A histidine on a helix near the C-terminal end of the target, an XRE family transcriptional regulator from Bacillota, offered a binder both a ring to pack against and a hydrogen-bonding partner. The starting design, a 94-residue minibinder, met this histidine with its first helix and covered more of the target with its first and third helices. All structures and effects described here were computed, and none came from a binding measurement.

Target sequence: MQDQLTDHLDQQLKSTSLENFSDYLKNLQQLPSLQDFFSVYIAKHDLKISQIIKNSGISQSYAHEILNGTKPHPSRDYLLALCLGAHMDLKTTQHALRIAQLGELYAKVPRDAAIMMHINNEKWNLIDINIFLEEHGLTVISLSKKIS

Starting binder sequence: NLSFDEKTENFDKYYKLKKPFLEEFDKLNDLLKSGKISPDDAMKEFKKIEKKYMKKKKSLPPMNQMMFERVMSIAKYILKISAEEQRKKIAANQ

Computed backbone of the complex, before any changes:
């Protein structure tokens, strides 16, 4: 779903002149939000929201607000915790970050590489990841960051 | 005022109803992208699927009904893109 939309928009931008910008903007109104993305993923994988909340360590209140769209701009660490809690693979995690307009995980950043390695080895436990990060002098995934 | 347990249960019901919709959509979109169904027939089939789930979603709270309608609208947009791409392929082969 997301890959097809991205490819479509990329092709449109290659052929669309600047004078057609307003017409292009009409297509953006129909694009999935972060809430839509999680909604499709949860449904397709038969996940329970309670298990995602438990795995992510995010408060029930804030997790529901992200998932119902009332808090559409979670911090990068909150989004990463949700993705780990949902056992997302790397490609799916990168899509979530892109939709949220947050920096995708990048292999040249040591902290990001550690997270990517855990995901690629199917290691999603947030506590274990944070122990690994701390052991290597890397900033842990913090859930205390303020919401703005 | 719903408790967090009630909100969680409503979301779980919403996701359980959405899964068969998404499966029917994915199958239809795959048939269209592979050329096994015409663009016009695919759009007609989606209208049947949409009508079915507009009825089934009535069992959900109003907020989850609105969320479901948005997902169906996004699916319709994706199917239209696939239909346009397939029409171009058909035209190019003539």
């Amino acid at each position: 779903m997301q890959d097809q939309l991205t490819d479509h928009l990329d092709q449109q931008l290659k052929s669309t002149s600047l004078e057609n910008f307003s017409d292009y903007l009409k297509n953006l109104q129909q694009l999935p939000s972060l809430q839509d993305f999680f909604s499709v993923y949860i449904a397709k994988h038969d996940l329970k929201i309670s298990q995602i909340i438990k795995n992510s360590g995010i408060s029930q209140s804030y997790a529901h607000e992200i998932l119902n769209g009332t808090k559409p701009h979670p911090s990068r660490d909150y989004l990463l915790a949700l993705c780990l809690g949902a056992h997302m693979d790397l490609k799916t995690t990168q899509h979530a970050l892109r939709i949220a307009q947050l920096g995708e995980l990048y292999a040249k950043v040591p902290r990001d590489a550690a997270i990517m390695m855990h995901i690629n080895n199917e290691k999603w436990n947030l506590i274990d990841i944070n122990i690994f990060l701390e052991e290597h002098g890397l900033t842990v995934i913090s859930l205390s960051k303020k919401i703005s | 005022n719903l408790s967090f347990d009630e909100k969680t249960e409503n979301f779980d019901k919403y996701y359980k109803l959405k899964k068969p919709f998404l499966e029917e959509f994915d199958k239809l979109n795959d048939l269209l992208k592979s050329g096994k169904i015409s663009p016009d027939d695919a759009m007609k089939e989606f209208k049947k699927i949409e009508k079915k789930y507009m009825k089934k979603k009535k069992s959900l709270p109003p907020m989850n009904q609105m969320m479901f309608e948005r997902v169906m609208s996004i699916a319709k947009y994706i199917l239209k893109i696939s239909a346009e791409e397939q029409r171009k392929k058909i035209a190019a082969n003539q």

Each mutant was built on the running best, initially the starting design, and compared with it. Replacements always refer to the binder.

## Mutant 1: D26Y

The predicted affinity conferred by D26Y trailed far behind that of the running best. D26, in helix 1, had formed a salt bridge with target K44, which a neutral tyrosine could not preserve. The mutant yielded no reliable model of the complex.

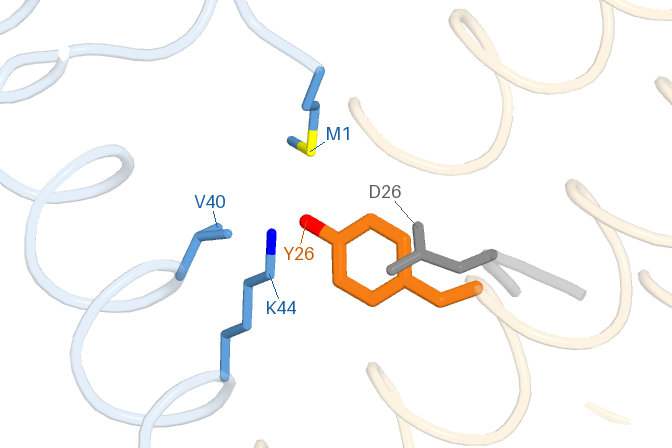
D26Y beside target M1, V40 and K44, with the old side chain in gray, the new one in orange and target residues in blue. Only one of the repeated predictions is pictured each time, with dashes for its possible hydrogen bonds; the text counts only contacts that most of the models share.

## Mutant 2: T8D

In the presence of T8D, predicted binding appeared diminished. Like the threonine, the aspartate lay against target I49 and S50 and hydrogen-bonded to target H64. These unchanged contacts did not explain the decline.

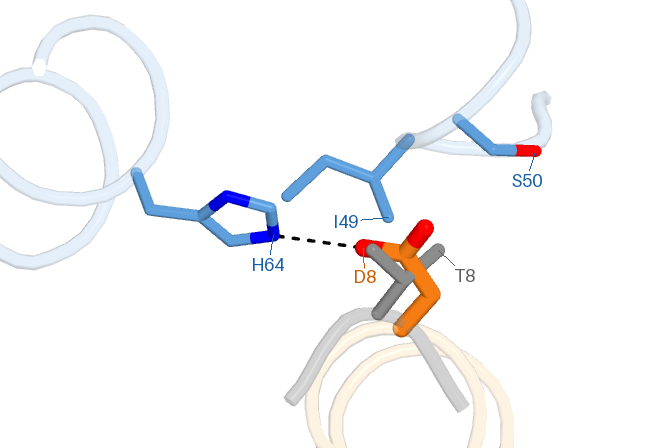
T8D with target I49, S50 and H64.

## Mutant 3: Y15R

In this binder, Y15R sharply reduced predicted binding. Y15, in helix 1, had rested on target S39, I42 and A43, and no dependable pose emerged without it. This largely nonpolar patch probably suited an aromatic ring better than a flexible, charged chain.

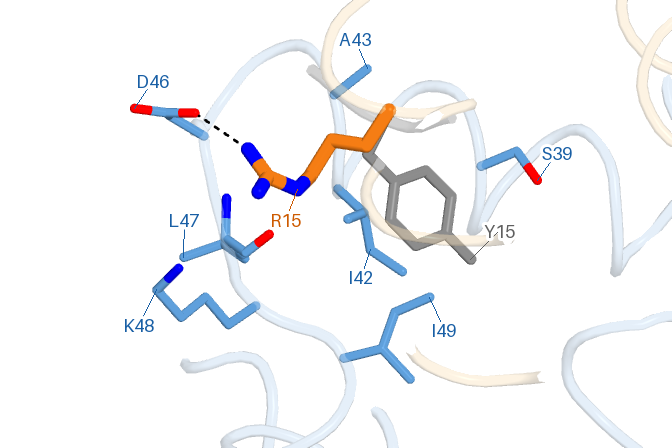
Y15R with target residues including S39, I42 and A43.

## Mutant 4: F25Y

The computed affinity with F25Y roughly equalled that of the running best. Both rings touched target M1, so the added hydroxyl seemed to make little difference.

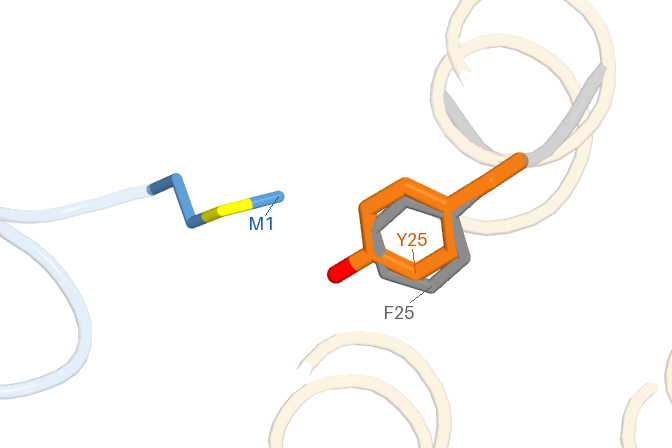
F25Y next to target M1.

## Mutant 5: L22M

With L22M present, modelled binding appeared greatly diminished, and the binder could not be placed with confidence. L22 had packed against target V40 and K44. Since methionine is also hydrophobic, the branched shape of leucine may have mattered.

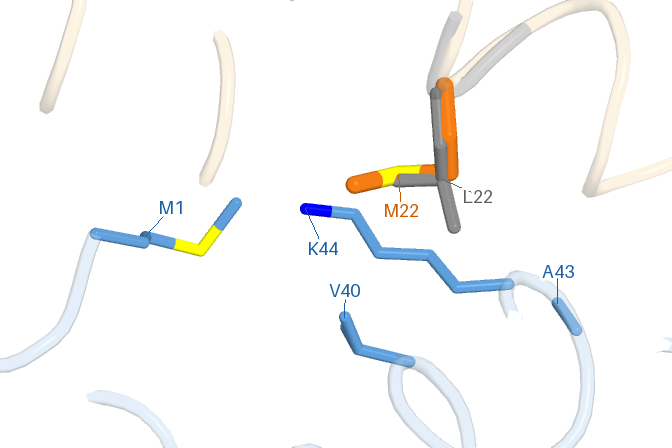
L22M among target M1, V40, A43 and K44.

## Mutant 6: D26L

D26L strongly reduced predicted binding and left no credible pose. An aliphatic and an aromatic side chain had now fared alike here, suggesting that the charge pairing with target K44 was the missing feature.

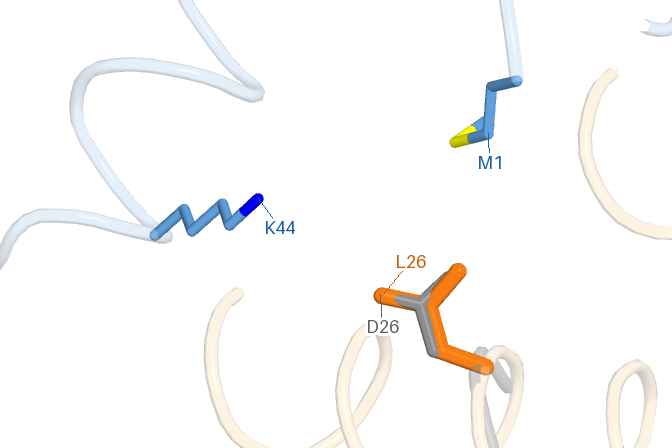
D26L near target M1 and K44.

## Mutant 7: F4K

The affinity expected with F4K fell far short of that of the running best. F4, near the start of helix 1, had covered target Q60, S61 and H64. The lysine mutant gave no trustworthy complex, perhaps because a positive charge was unwelcome there.

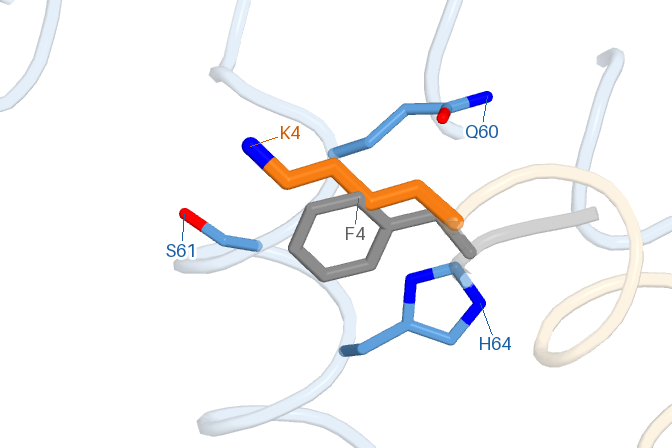
F4K facing target Q60, S61 and H64.

## Mutant 8: M63F

In the presence of M63F, predicted binding appeared much weaker, and the pose was uncertain. M63, in helix 3, had leaned on target N68. A rigid ring may not have fitted where the pliable methionine did.

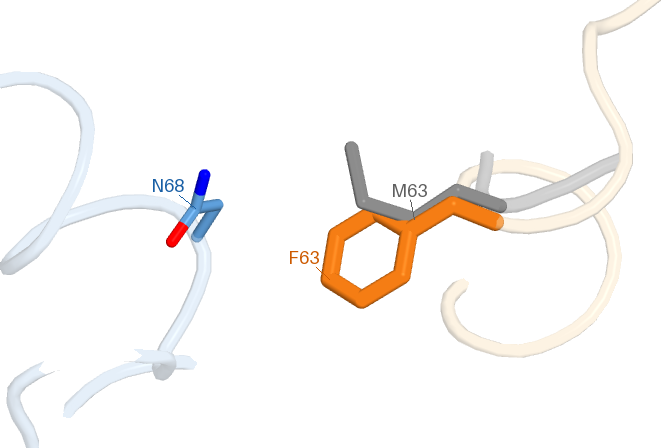
M63F beside target N68.

## Mutant 9: F4D+T8D

In this binder, F4D+T8D greatly boosted predicted binding, and the mutant became the running best. D4 still packed against target Q60 and H64, gave up target S61, and hydrogen-bonded to Q60 through backbone. D8 kept target I49 and H64, lost target S50, and added its own hydrogen bond to Q60.

Nearby, binder D5 also bonded to target Q60, and binder K7 settled against target H64. Farther along, binder Y14 exchanged its hydrogen bond to target S39 for packing. The polar network around Q60 plausibly explained the gain. T8D alone had been unfavorable and F4D was not tested alone, so the credit belonged to the pair.

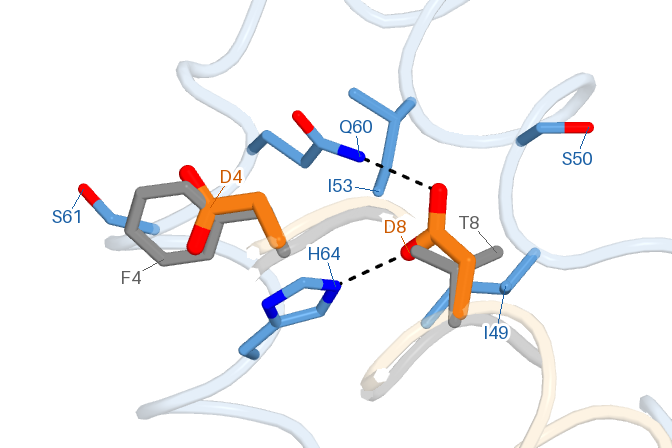
F4D+T8D with target I49, S50, I53, Q60, S61 and H64.

## Mutant 10: Y14F

The predicted affinity with Y14F about matched that of the running best. Y14 had packed on target S39, which the phenylalanine only grazed, while binder K18 gained contact with target V40. The hydroxyl seemed dispensable.

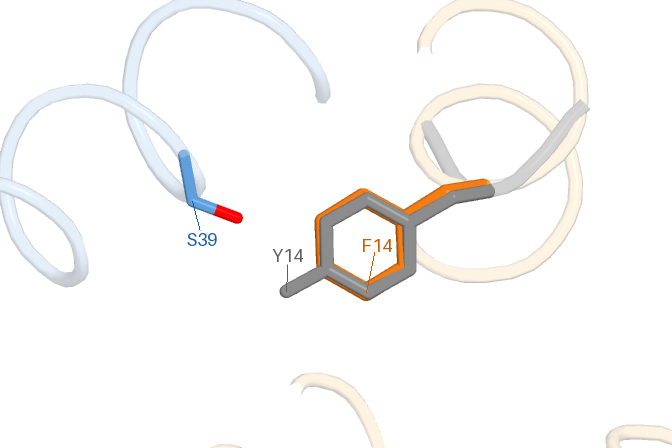
Y14F next to target S39.

## Mutant 11: S59A

With S59A present, modelled binding appeared unaffected. Position 59 lay in helix 2, and neither serine nor alanine made lasting contact with the target.

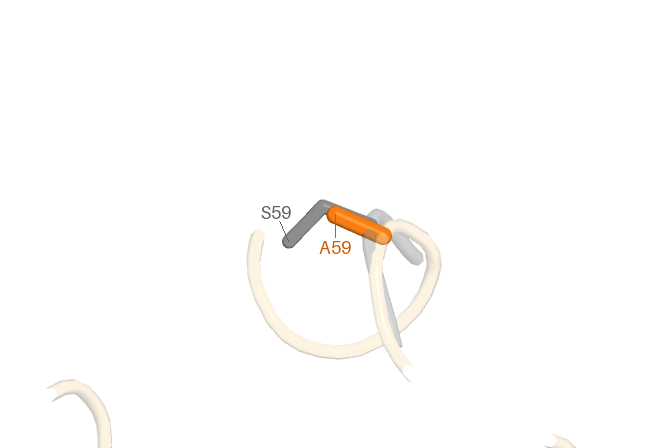
S59A, with no target residue close enough to be drawn.

## Mutant 12: A75Y

A75Y boosted predicted binding and was carried forward. A75, in helix 3, had made no stable contact, whereas the tyrosine reached target V40, probably covering hydrophobic surface that alanine was too small to bury. Binder D8, I74 and I81 gained packing on target Q60, L31 and Q4, respectively, while binder F25 lost target M1.

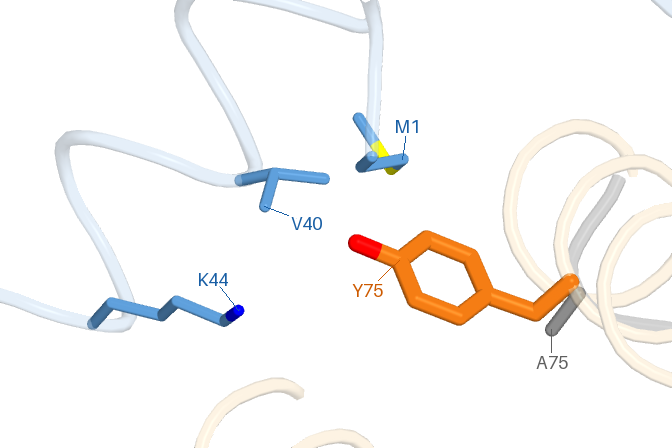
A75Y among target M1, V40 and K44.

## Mutant 13: D4M

The computed affinity conferred by D4M trailed that of the running best. Methionine packed on target Q60, S61 and H64, as the original phenylalanine had, but the backbone hydrogen bond to Q60 disappeared. Binder D5 also lost its bond to Q60, and binder D8 its packing there. An acidic residue at position 4 thus seemed to support the surrounding network.

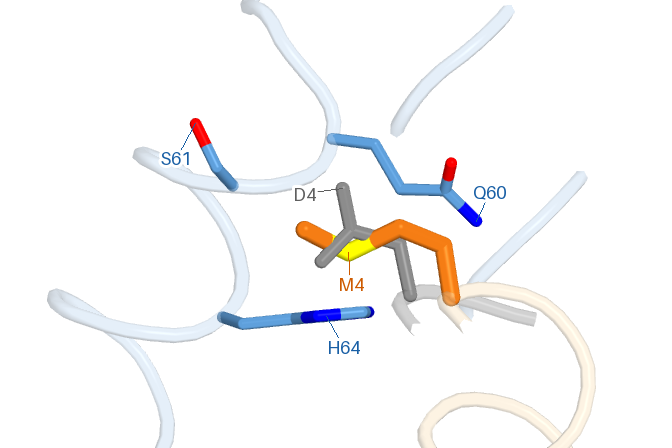
D4M facing target Q60, S61 and H64.

## Mutant 14: K18L

In the presence of K18L, predicted binding appeared enhanced, and this mutant became the running best. K18, in helix 1, had hydrogen-bonded to target S39 and touched target S39, V40 and A43. Leucine retained only the packing on S39 and A43, and binder I81 lost target Q4. Fewer contacts did not account for the gain, although leucine may have covered this uncharged patch without the cost of partly burying a charge.

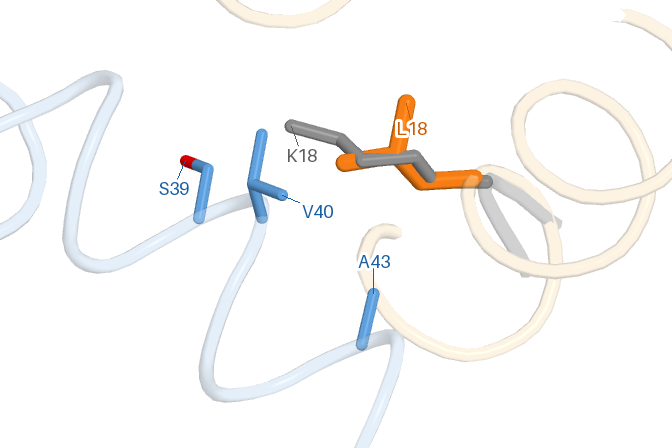
K18L with target S39, V40 and A43.

## Mutant 15: N29H

In this binder, N29H did not appreciably alter predicted binding. N29 had hydrogen-bonded to target Q4 in the starting design but by now scarcely reached it, and histidine did no more.

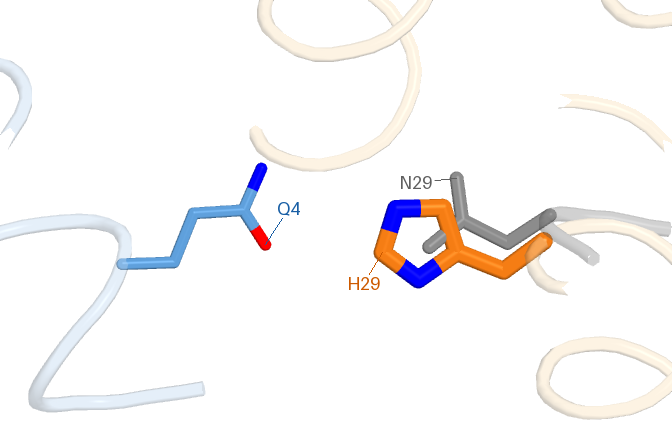
N29H near target Q4.

## Mutant 16: R70Q

The affinity expected with R70Q was on a par with that of the running best. In helix 3, a hydrogen bond to target D36 replaced the arginine's packing and salt bridge with that residue. A neutral polar partner apparently sufficed.

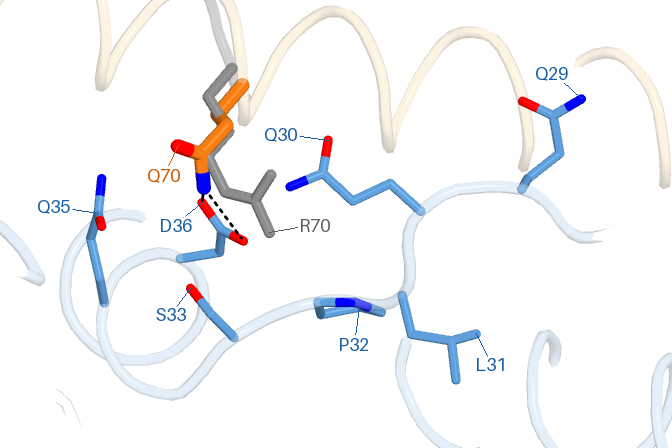
R70Q with target residues including L31, P32 and D36.

## Mutant 17: S82Q

With S82Q present, modelled binding appeared essentially unchanged. The serine's hydrogen bond to target Q4 gave way to a glancing contact, implying that the bond contributed little.

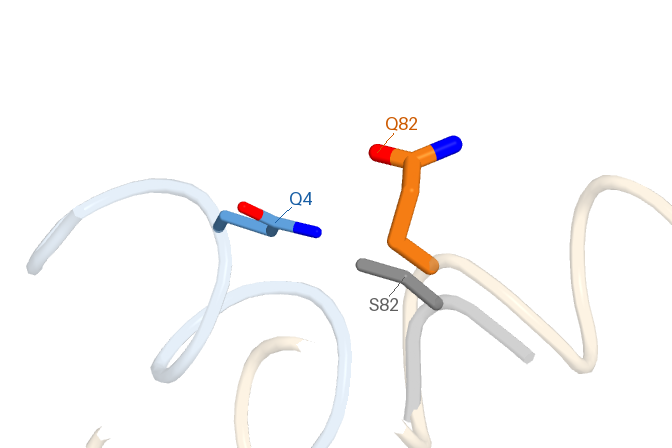
S82Q beside target Q4.

## Mutant 18: D4E

D4E left predicted binding about the same, and D4 was retained. Glutamate preserved the backbone hydrogen bond to target Q60 and the packing on target Q60 and H64. It also touched target S61 and bonded to H64, without evident benefit. Either acidic side chain seemed to serve.

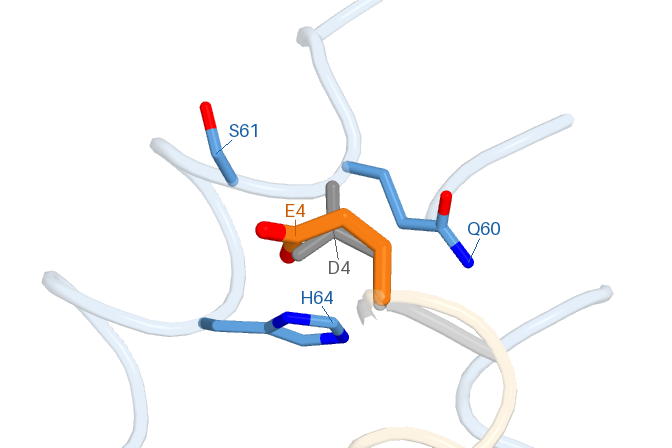
D4E facing target Q60, S61 and H64.

## The final design and the target's preferences

The best design overall carried F4D+T8D+K18L+A75Y. Its interface was modelled with confidence, and its predicted binding far exceeded that of the starting design.

Final binder sequence: NLSDDEKDENFDKYYKLLKPFLEEFDKLNDLLKSGKISPDDAMKEFKKIEKKYMKKKKSLPPMNQMMFERVMSIYKYILKISAEEQRKKIAANQ

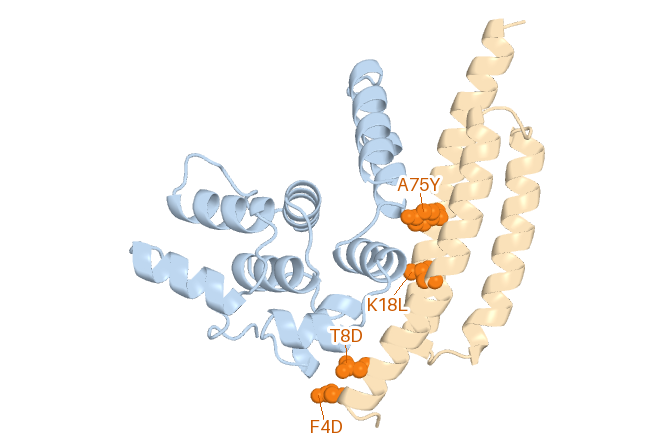
The final complex, with the target in pale blue, the binder in pale orange and side chains that differ from the start as orange spheres.

The predictions favored a polar, acidic start to helix 1, with aspartate or glutamate at binder position 4 and aspartate at 8 facing target Q60 and H64. Farther along, they favored binder Y15, L18 and L22 over the largely nonpolar patch around target V40, I42 and A43, followed by D26 paired with target K44. In helix 3, they favored methionine at 63 against target N68 and tyrosine at 75 reaching target V40. Binder F11, I74, Y77 and I78 also packed against the target but were never varied.

Binder positions 14, 25, 29, 59, 70 and 82 each tolerated the one replacement tried. The predictions argued against lysine or methionine at 4, aspartate at 8 while F4 remained, arginine at 15, methionine at 22, phenylalanine at 63, and a hydrophobic residue in place of the acid at 26.